# Minibinder mutations against translation initiation factor IF-1

The target was translation initiation factor IF-1 from Anaplasmataceae.

Target sequence: MVTKEGIIEAEGIVIKLLRDATFMVRLNDNYEIIAHASGKIRKSKIRILMHDRVLVEISTYGINKGEVGKGRIIRRLKVTDA

Starting binder: GKPVISKKNKRELLKFFSQIEKVIDAAERAFKQGASKEERIIAKKNIEQFYRLAKALASKYVKTDKEIDRKFKRLERKYYKFKKRNQ

Predicted structure:
């Protein structure tokens, strides 16, 4: 049995395009993370634009070492999911 | 839209809350045992960063999931007690 231990999925909104397939994603009004596009996103040449809703994987795996997980965008979400 | 959290994602979120509580407990033990000024600064920074992430993740669900609300409030009380005691 394989589980995604230490991974939390969260929706967010792209608020800034950065270099090298990297994005600033707002998880709520008061918290933003840096997330990179997953290999599947990049290989599929999916364009991620300002204000897109995205699903981000956030790792909690390094908490005991004082590391905060980085975000990885795994999917672009449809606007009508609201 | 109504935020719905998967059972697996909820389990990981609640586990994350518990992990932060354990980090706080370990930090307070280390502080009592004479942790250096540098060690205290690093620990406080890390705990604040973890708490802020947990709050951001929990905020989507606290109004619609009673367990997440209850467990997050427990973490929140523990965090602010830690912060006040170790200013």
């Amino acid at each position: 049995m394989v589980t995604k231990e230490g991974i939390i999925e969260a929706e967010g909104i792209v608020i800034k395009l950065l270099r090298d397939a990297t994005f600033m994603v707002r998880l709520n009004d008061n918290y933003e993370i840096i997330a990179h596009a997953s290999g599947k996103i990049r290989k599929s040449k999916i364009r991620i634009l300002m204000h897109d809703r995205v699903l981000v994987e956030i790792s909690t795996y390094g908490i005991n070492k004082g590391e905060v997980g980085k975000g990885r965008i795994i999917r672009r979400l449809k606007v009508t999911d609201a | 839209g109504k935020p719905v959290i998967s059972k697996k994602n909820k389990r990981e979120l609640l586990k994350f809350f518990s992990q932060i509580e354990k980090v706080i407990d370990a930090a307070e033990r280390a502080f009592k045992q004479g942790a250096s000024k540098e060690e205290r600064i690093i620990a406080k920074k890390n705990i604040e960063q973890f708490y802020r992430l947990a709050k951001a993740l929990a905020s989507k669900y606290v109004k619609t999931d009673k367990e997440i609300d209850r467990k997050f409030k427990r973490l929140e009380r523990k965090y602010y007690k830690f912060k006040k005691r170790n200013q």

All structures and effects on binding described here were computed by a predictive model, not measured.

## Glycine 1 to proline, phenylalanine 50 to leucine, leucine 53 to glycine

This mutant was predicted to diminish binding relative to the starting binder, which remained the template, the best design so far. In the binder's second helix, Phe50 had rested against target Ile63, Gly66, Glu67 and Val68; leucine reached only Ile63 and Val68. Leu53 had packed against target Tyr31 and Ile58, whereas glycine merely grazed Tyr31. Binder residue 1 had little contact in either form. Lost hydrophobic packing may explain the result, though no mutation was tested alone.

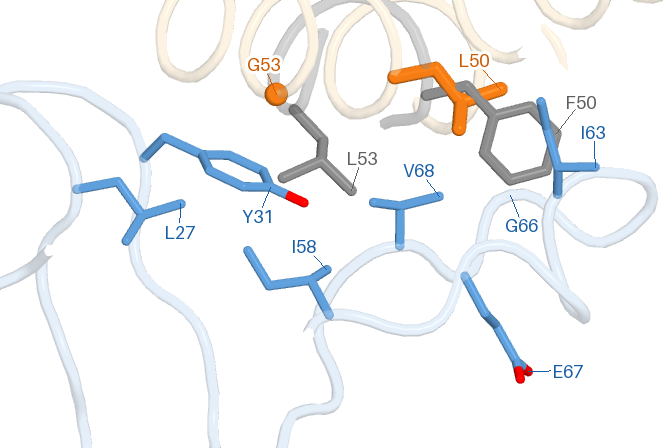
Phenylalanine 50 to leucine and leucine 53 to glycine near target Tyr31, Ile58, Ile63 and Val68, with old side chains gray, new ones orange and target residues blue. Throughout, dashed lines are the polar contacts of just the one model drawn; only those that persist from model to model count as bonds in the text.

## Glutamine 19 to valine

The modelled interface deteriorated, and the template was kept. Both glutamine and valine at this first-helix position packed against target Ile63, so the contacts did not explain the loss.

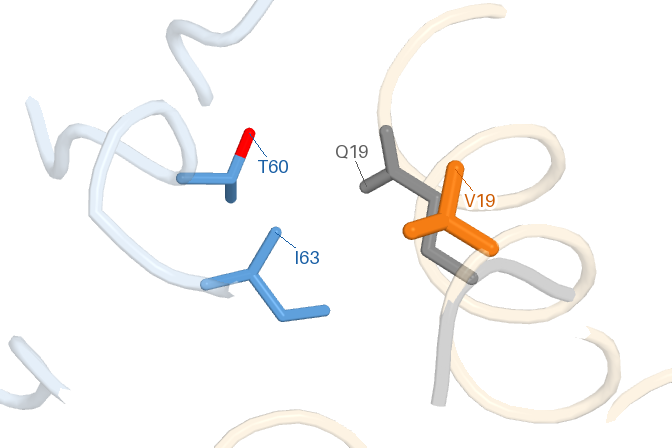
Glutamine 19 to valine beside target Thr60 and Ile63.

## Leucine 13 to isoleucine, serine 59 to aspartate

Together these mutations were predicted to boost binding, and the mutant became the template. In the first helix, Leu13 had only brushed target Ile8, while isoleucine packed against it. In the second, Asp59 kept the hydrogen bond that serine had made to target Asn28. Binder Glu12 also gained contact with target Ile7, and binder Leu53 with Val68. Closer packing may have helped, but neither mutation could be credited individually.

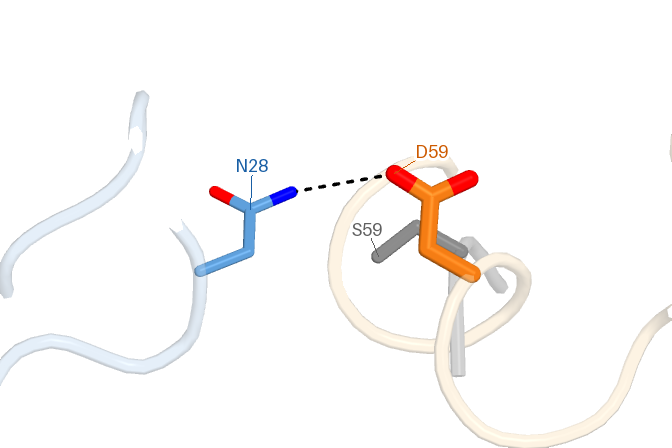
Serine 59 to aspartate beside target Asn28.

## Lysine 8 to arginine

The modelled interface improved, and Arg8 joined the template. Lysine at this first-helix position had made no lasting contact. Arginine hydrogen-bonded to the backbone of target Lys4 and Ile7, packed against Lys4 and formed a salt bridge with Glu9. Its guanidinium group can donate hydrogen bonds in several directions, which probably suited the exposed backbone and acidic side chain here.

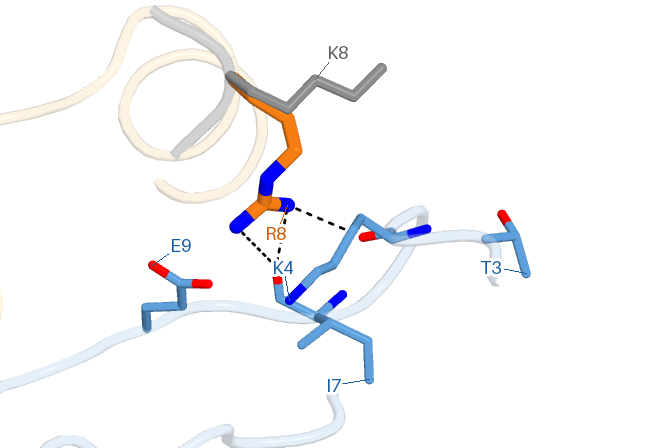
Lysine 8 to arginine among target Thr3, Lys4, Ile7 and Glu9.

## Glutamate 12 to glutamine, lysine 15 to glutamate, alanine 56 to tyrosine

This combination was predicted to diminish binding sharply and was dropped. The model could not place the binder reliably. In the template's first helix, Glu12 had hydrogen-bonded to the backbone of target Gly6 and packed against Glu5 and Ile7, while Lys15 had formed a salt bridge with Glu5. In the second helix, Ala56 had lain against target Asn28 and Tyr31. Charge repulsion at position 15, crowding at 56 and the neutralized side chain at 12 were all possible causes.

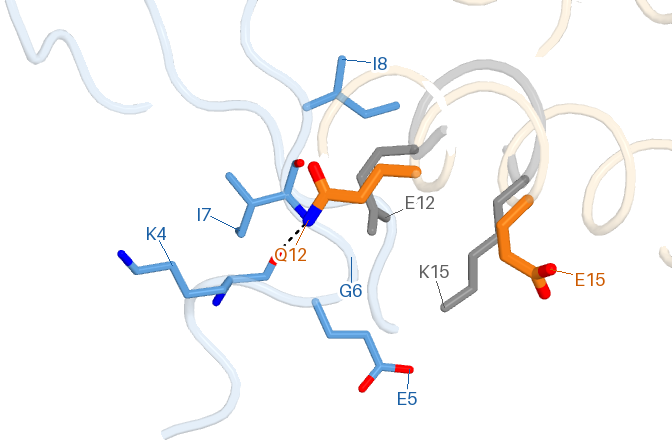
Glutamate 12 to glutamine and lysine 15 to glutamate, with target Lys4 through Ile8.

## Glutamate 12 to leucine, alanine 56 to leucine

The modelled interface deteriorated severely, leaving no trustworthy pose, and the template stood. Leucine has no polar group to offer the backbone of target Gly6, and at binder position 56 it may have been too bulky beside target Asn28 and Tyr31.

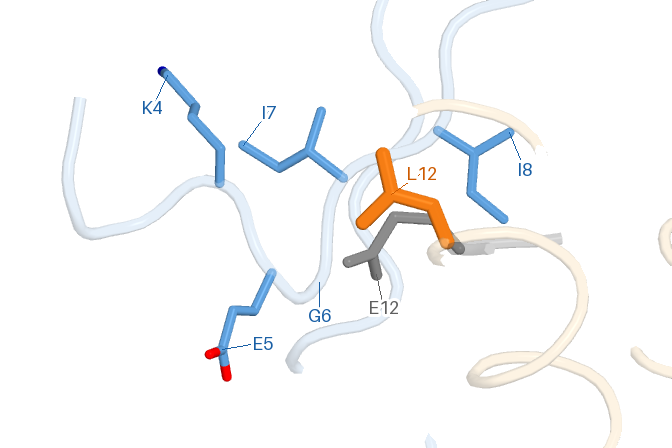
Glutamate 12 to leucine, with target Lys4 through Ile8.

## Glutamate 12 to tryptophan, phenylalanine 16 to tyrosine

These first-helix mutations were predicted to diminish binding greatly, and neither was kept. The binder shifted on the target, and Trp12 held none of glutamate's contacts. Phe16 had packed against target Ile8, Thr60 and Ile63, but tyrosine only skimmed Ile8. Binder Arg8 also lost its backbone hydrogen bonds. Either the large indole or the added hydroxyl may have displaced the helix.

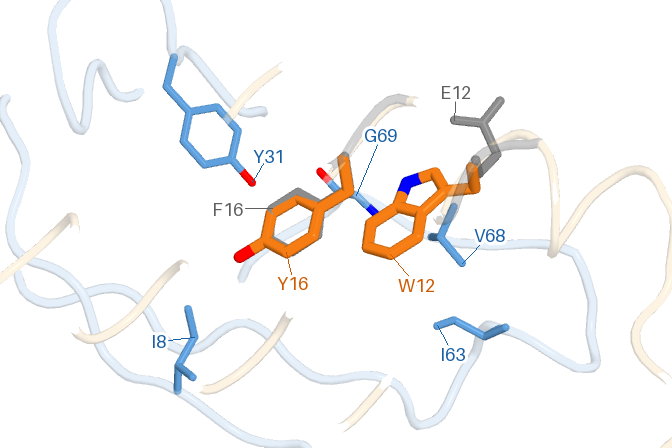
Glutamate 12 to tryptophan and phenylalanine 16 to tyrosine, with the old binder laid onto the new pose near target Ile8, Tyr31, Ile63 and Val68.

## Glutamate 12 to aspartate, asparagine 46 to glutamine

The modelled interface deteriorated markedly, so the template was unchanged. Asp12 kept the negative charge but made only glancing contacts and lacked the hydrogen bond to target Gly6. Binder Arg8 lost its bond to the target Lys4 backbone. In the second helix, Gln46 packed against target Gly66 as asparagine had. This suggested that position 12 needed glutamate's reach, although the mutation at 46 could have contributed.

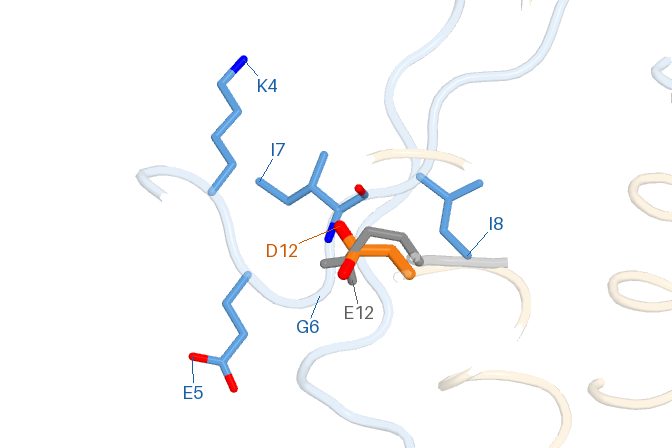
Glutamate 12 to aspartate beside target Lys4 through Ile8.

## Isoleucine 13 to alanine, asparagine 46 to threonine, alanine 56 to valine

A large loss of binding was predicted, and the mutant was set aside. Ala13 gave up most of the packing against target Ile8, while Thr46 still touched Gly66. Val56 added target Leu27 to alanine's contacts, but nearby binder Lys60 traded its hydrogen bonds to the backbone of target Glu11 and Leu27 for a salt bridge with Glu11. The branched valine may have disturbed that anchor, and the truncation at 13 may have added to the cost.

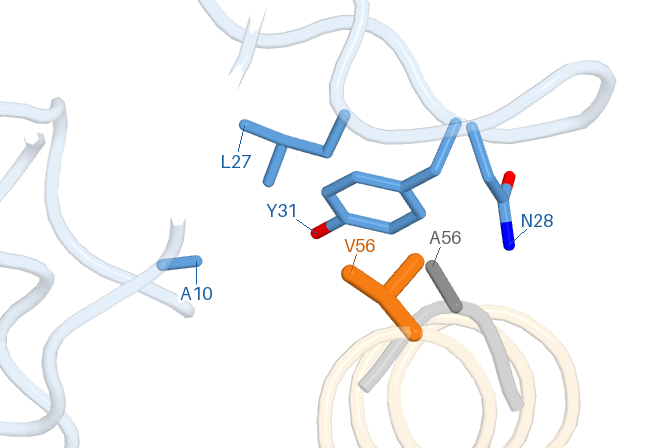
Alanine 56 to valine among target Ala10, Leu27, Asn28 and Tyr31.

## Arginine 52 to phenylalanine

Predicted binding was essentially unchanged, and the template retained arginine. In the second helix, Arg52 had packed against target Tyr31 and hydrogen-bonded to the backbone of Asn30. Phenylalanine preserved only the packing, so the bond was apparently dispensable or offset by aromatic contact.

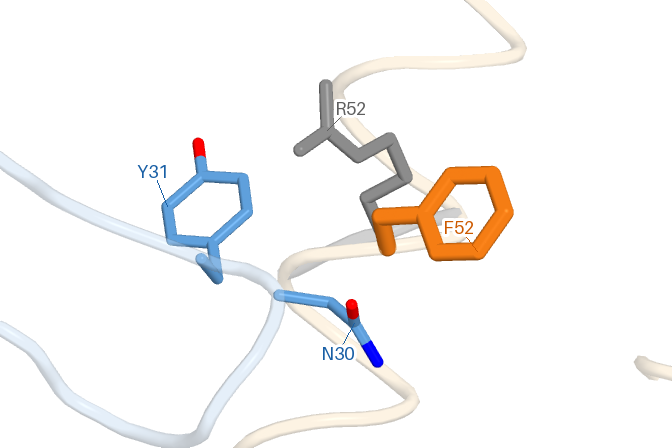
Arginine 52 to phenylalanine beside target Asn30 and Tyr31.

## Asparagine 46 to serine, glutamine 49 to histidine, leucine 57 to tyrosine

These second-helix mutations were predicted to diminish binding drastically and were discarded. No reliable complex emerged. In the template, Asn46 had packed against target Gly66, Gln49 had just reached Tyr31, and Leu57 had rested on Ile8. A larger, more polar tyrosine may not have fitted against Ile8, but its effect could not be separated from the others.

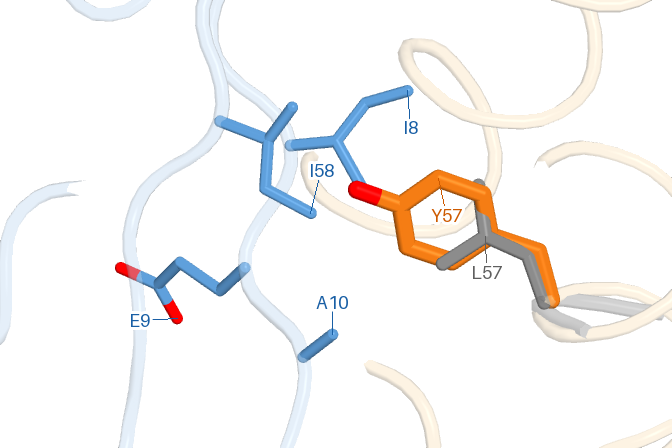
Leucine 57 to tyrosine, laid onto the template's pose near target Ile8, Glu9, Ala10 and Ile58.

## Arginine 8 to glutamate, isoleucine 13 to serine

The modelled interface deteriorated badly, with the binder's placement uncertain, and the template stayed. Glutamate could not donate arginine's hydrogen bonds to the target backbone and would probably have repelled target Glu9. Serine removed the hydrophobic side chain that had covered target Ile8. Either change could have loosened the first helix.

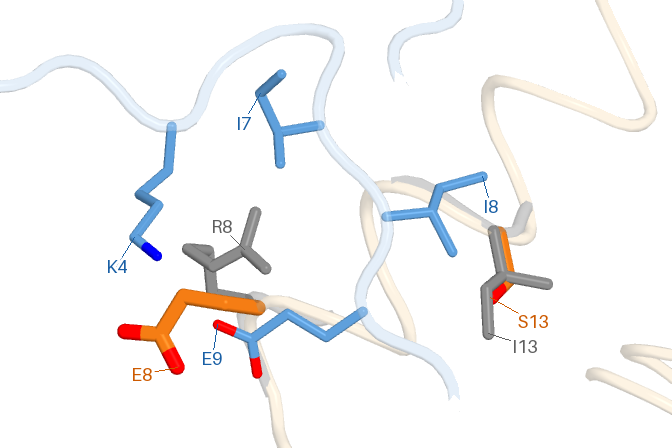
Arginine 8 to glutamate and isoleucine 13 to serine, laid onto the template's pose near target Lys4, Ile7, Ile8 and Glu9.

## Isoleucine 13 to leucine, glutamine 49 to lysine, phenylalanine 50 to alanine

This mutant was predicted to boost binding and became the new template. The restored Leu13 packed against target Ile8, as isoleucine had. Where Gln49 had only grazed target Tyr31, lysine hydrogen-bonded to the Gly66 backbone and lay along Gly66 and Val68. Ala50 kept only Ile63 of phenylalanine's partners. Binder Asn46 exchanged packing on Gly66 for a hydrogen bond to the target Asn64 backbone, binder Val23 gained contact with Asn64, and binder Gln19 left Ile63. Removing the ring may have let this stretch of target settle against polar partners, though the mutations were only tested together.

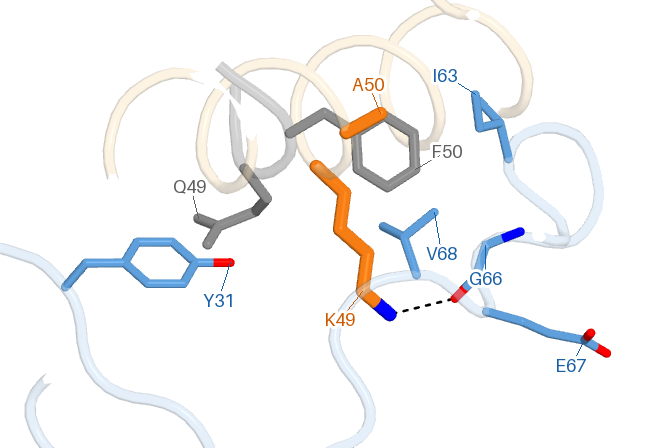
Phenylalanine 50 to alanine and glutamine 49 to lysine near target Tyr31, Ile63, Gly66 and Val68.

## Alanine 50 to leucine, alanine 56 to proline

A steep drop in binding was predicted, with no dependable pose, and both alanines were retained. Ala50 had sat against target Ile63 and Ala56 against Tyr31. Proline lacks the amide hydrogen needed within a helix and may have distorted the second one, so the result said little about Leu50 itself.

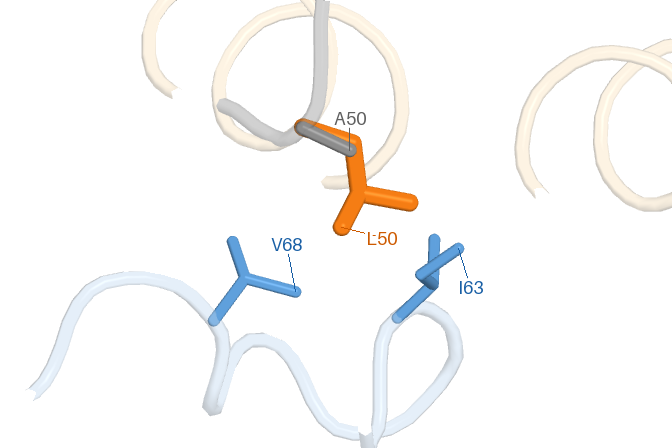
Alanine 50 to leucine, laid onto the template's pose near target Ile63 and Val68.

## Asparagine 46 to valine

The modelled interface deteriorated, and Asn46 stayed in the template. Valine packed against target Ile63 but lost the hydrogen bond to the Asn64 backbone. Binder Lys49 also let go of target Gly66, and binder Val23 of Asn64. Although binder Phe16 gained contact with target Val68, the added packing apparently did not replace the polar network around asparagine.

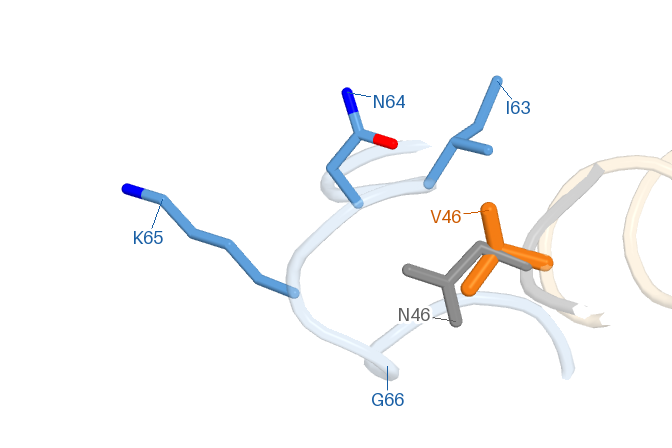
Asparagine 46 to valine beside target Ile63, Asn64, Lys65 and Gly66.

## Glutamate 12 to tyrosine, lysine 49 to tyrosine, leucine 53 to methionine

These mutations were predicted to diminish binding substantially and were not adopted. Tyr12 packed against target Glu5 without bonding to Gly6, and binder Lys15 lost its salt bridge to Glu5. Tyr49 abandoned target Gly66 and Val68 for slight contact with Tyr31. Met53 kept leucine's partners and added target Gly69. The lost polar contacts seemed the likelier cause.

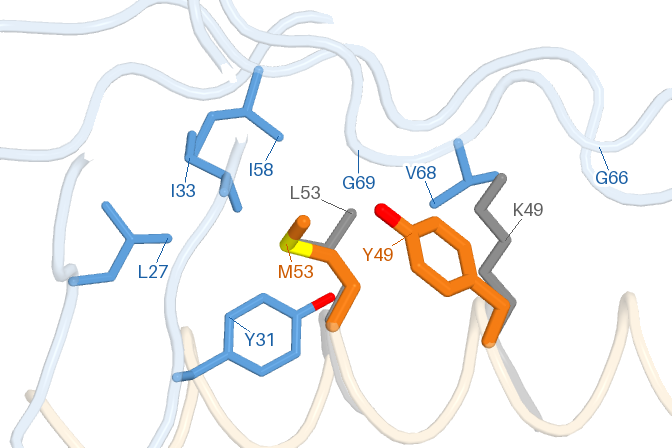
Leucine 53 to methionine and lysine 49 to tyrosine near target Tyr31, Ile58, Gly66, Val68 and Gly69.

## The resulting design and the target's preferences

The best design carried lysine 8 to arginine, glutamine 49 to lysine, phenylalanine 50 to alanine and serine 59 to aspartate. Its modelled interface was confidently placed and greatly improved over the start.

Final binder: GKPVISKRNKRELLKFFSQIEKVIDAAERAFKQGASKEERIIAKKNIEKAYRLAKALADKYVKTDKEIDRKFKRLERKYYKFKKRNQ

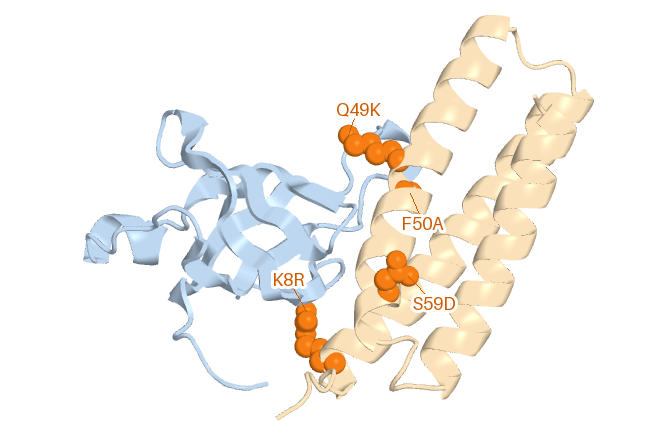
The whole final complex, with the target pale blue, the binder pale orange and side chains that differ from the start as orange spheres.

The predictions favored a hydrophobic center bordered by hydrogen bonds to the target's backbone. In the center, binder leucine or isoleucine at 13 and Leu57 covered target Ile8. Binder Phe16, Val23 and Ala50 met target Ile63, and binder Leu53 spanned Tyr31, Ile58 and Val68. Position 52 accepted arginine or phenylalanine against target Tyr31.

At the edges, the predictions favored binder Arg8 and Glu12 for the backbone of target Lys4, Gly6 and Ile7, with Lys15 opposite target Glu5. Binder Asn46 and Lys49 held the backbone of target Asn64 and Gly66. Binder Asn9 and Lys60, never mutated, bonded to that of target Glu9, Glu11 and Leu27.

Valine at binder position 19 or 46 was disfavored on its own. Evidence from combined mutations also argued against replacing Glu12, enlarging Ala56, shrinking residue 13 or 53, placing tyrosine at 16, 49 or 57, and reversing the charge at 8 or 15.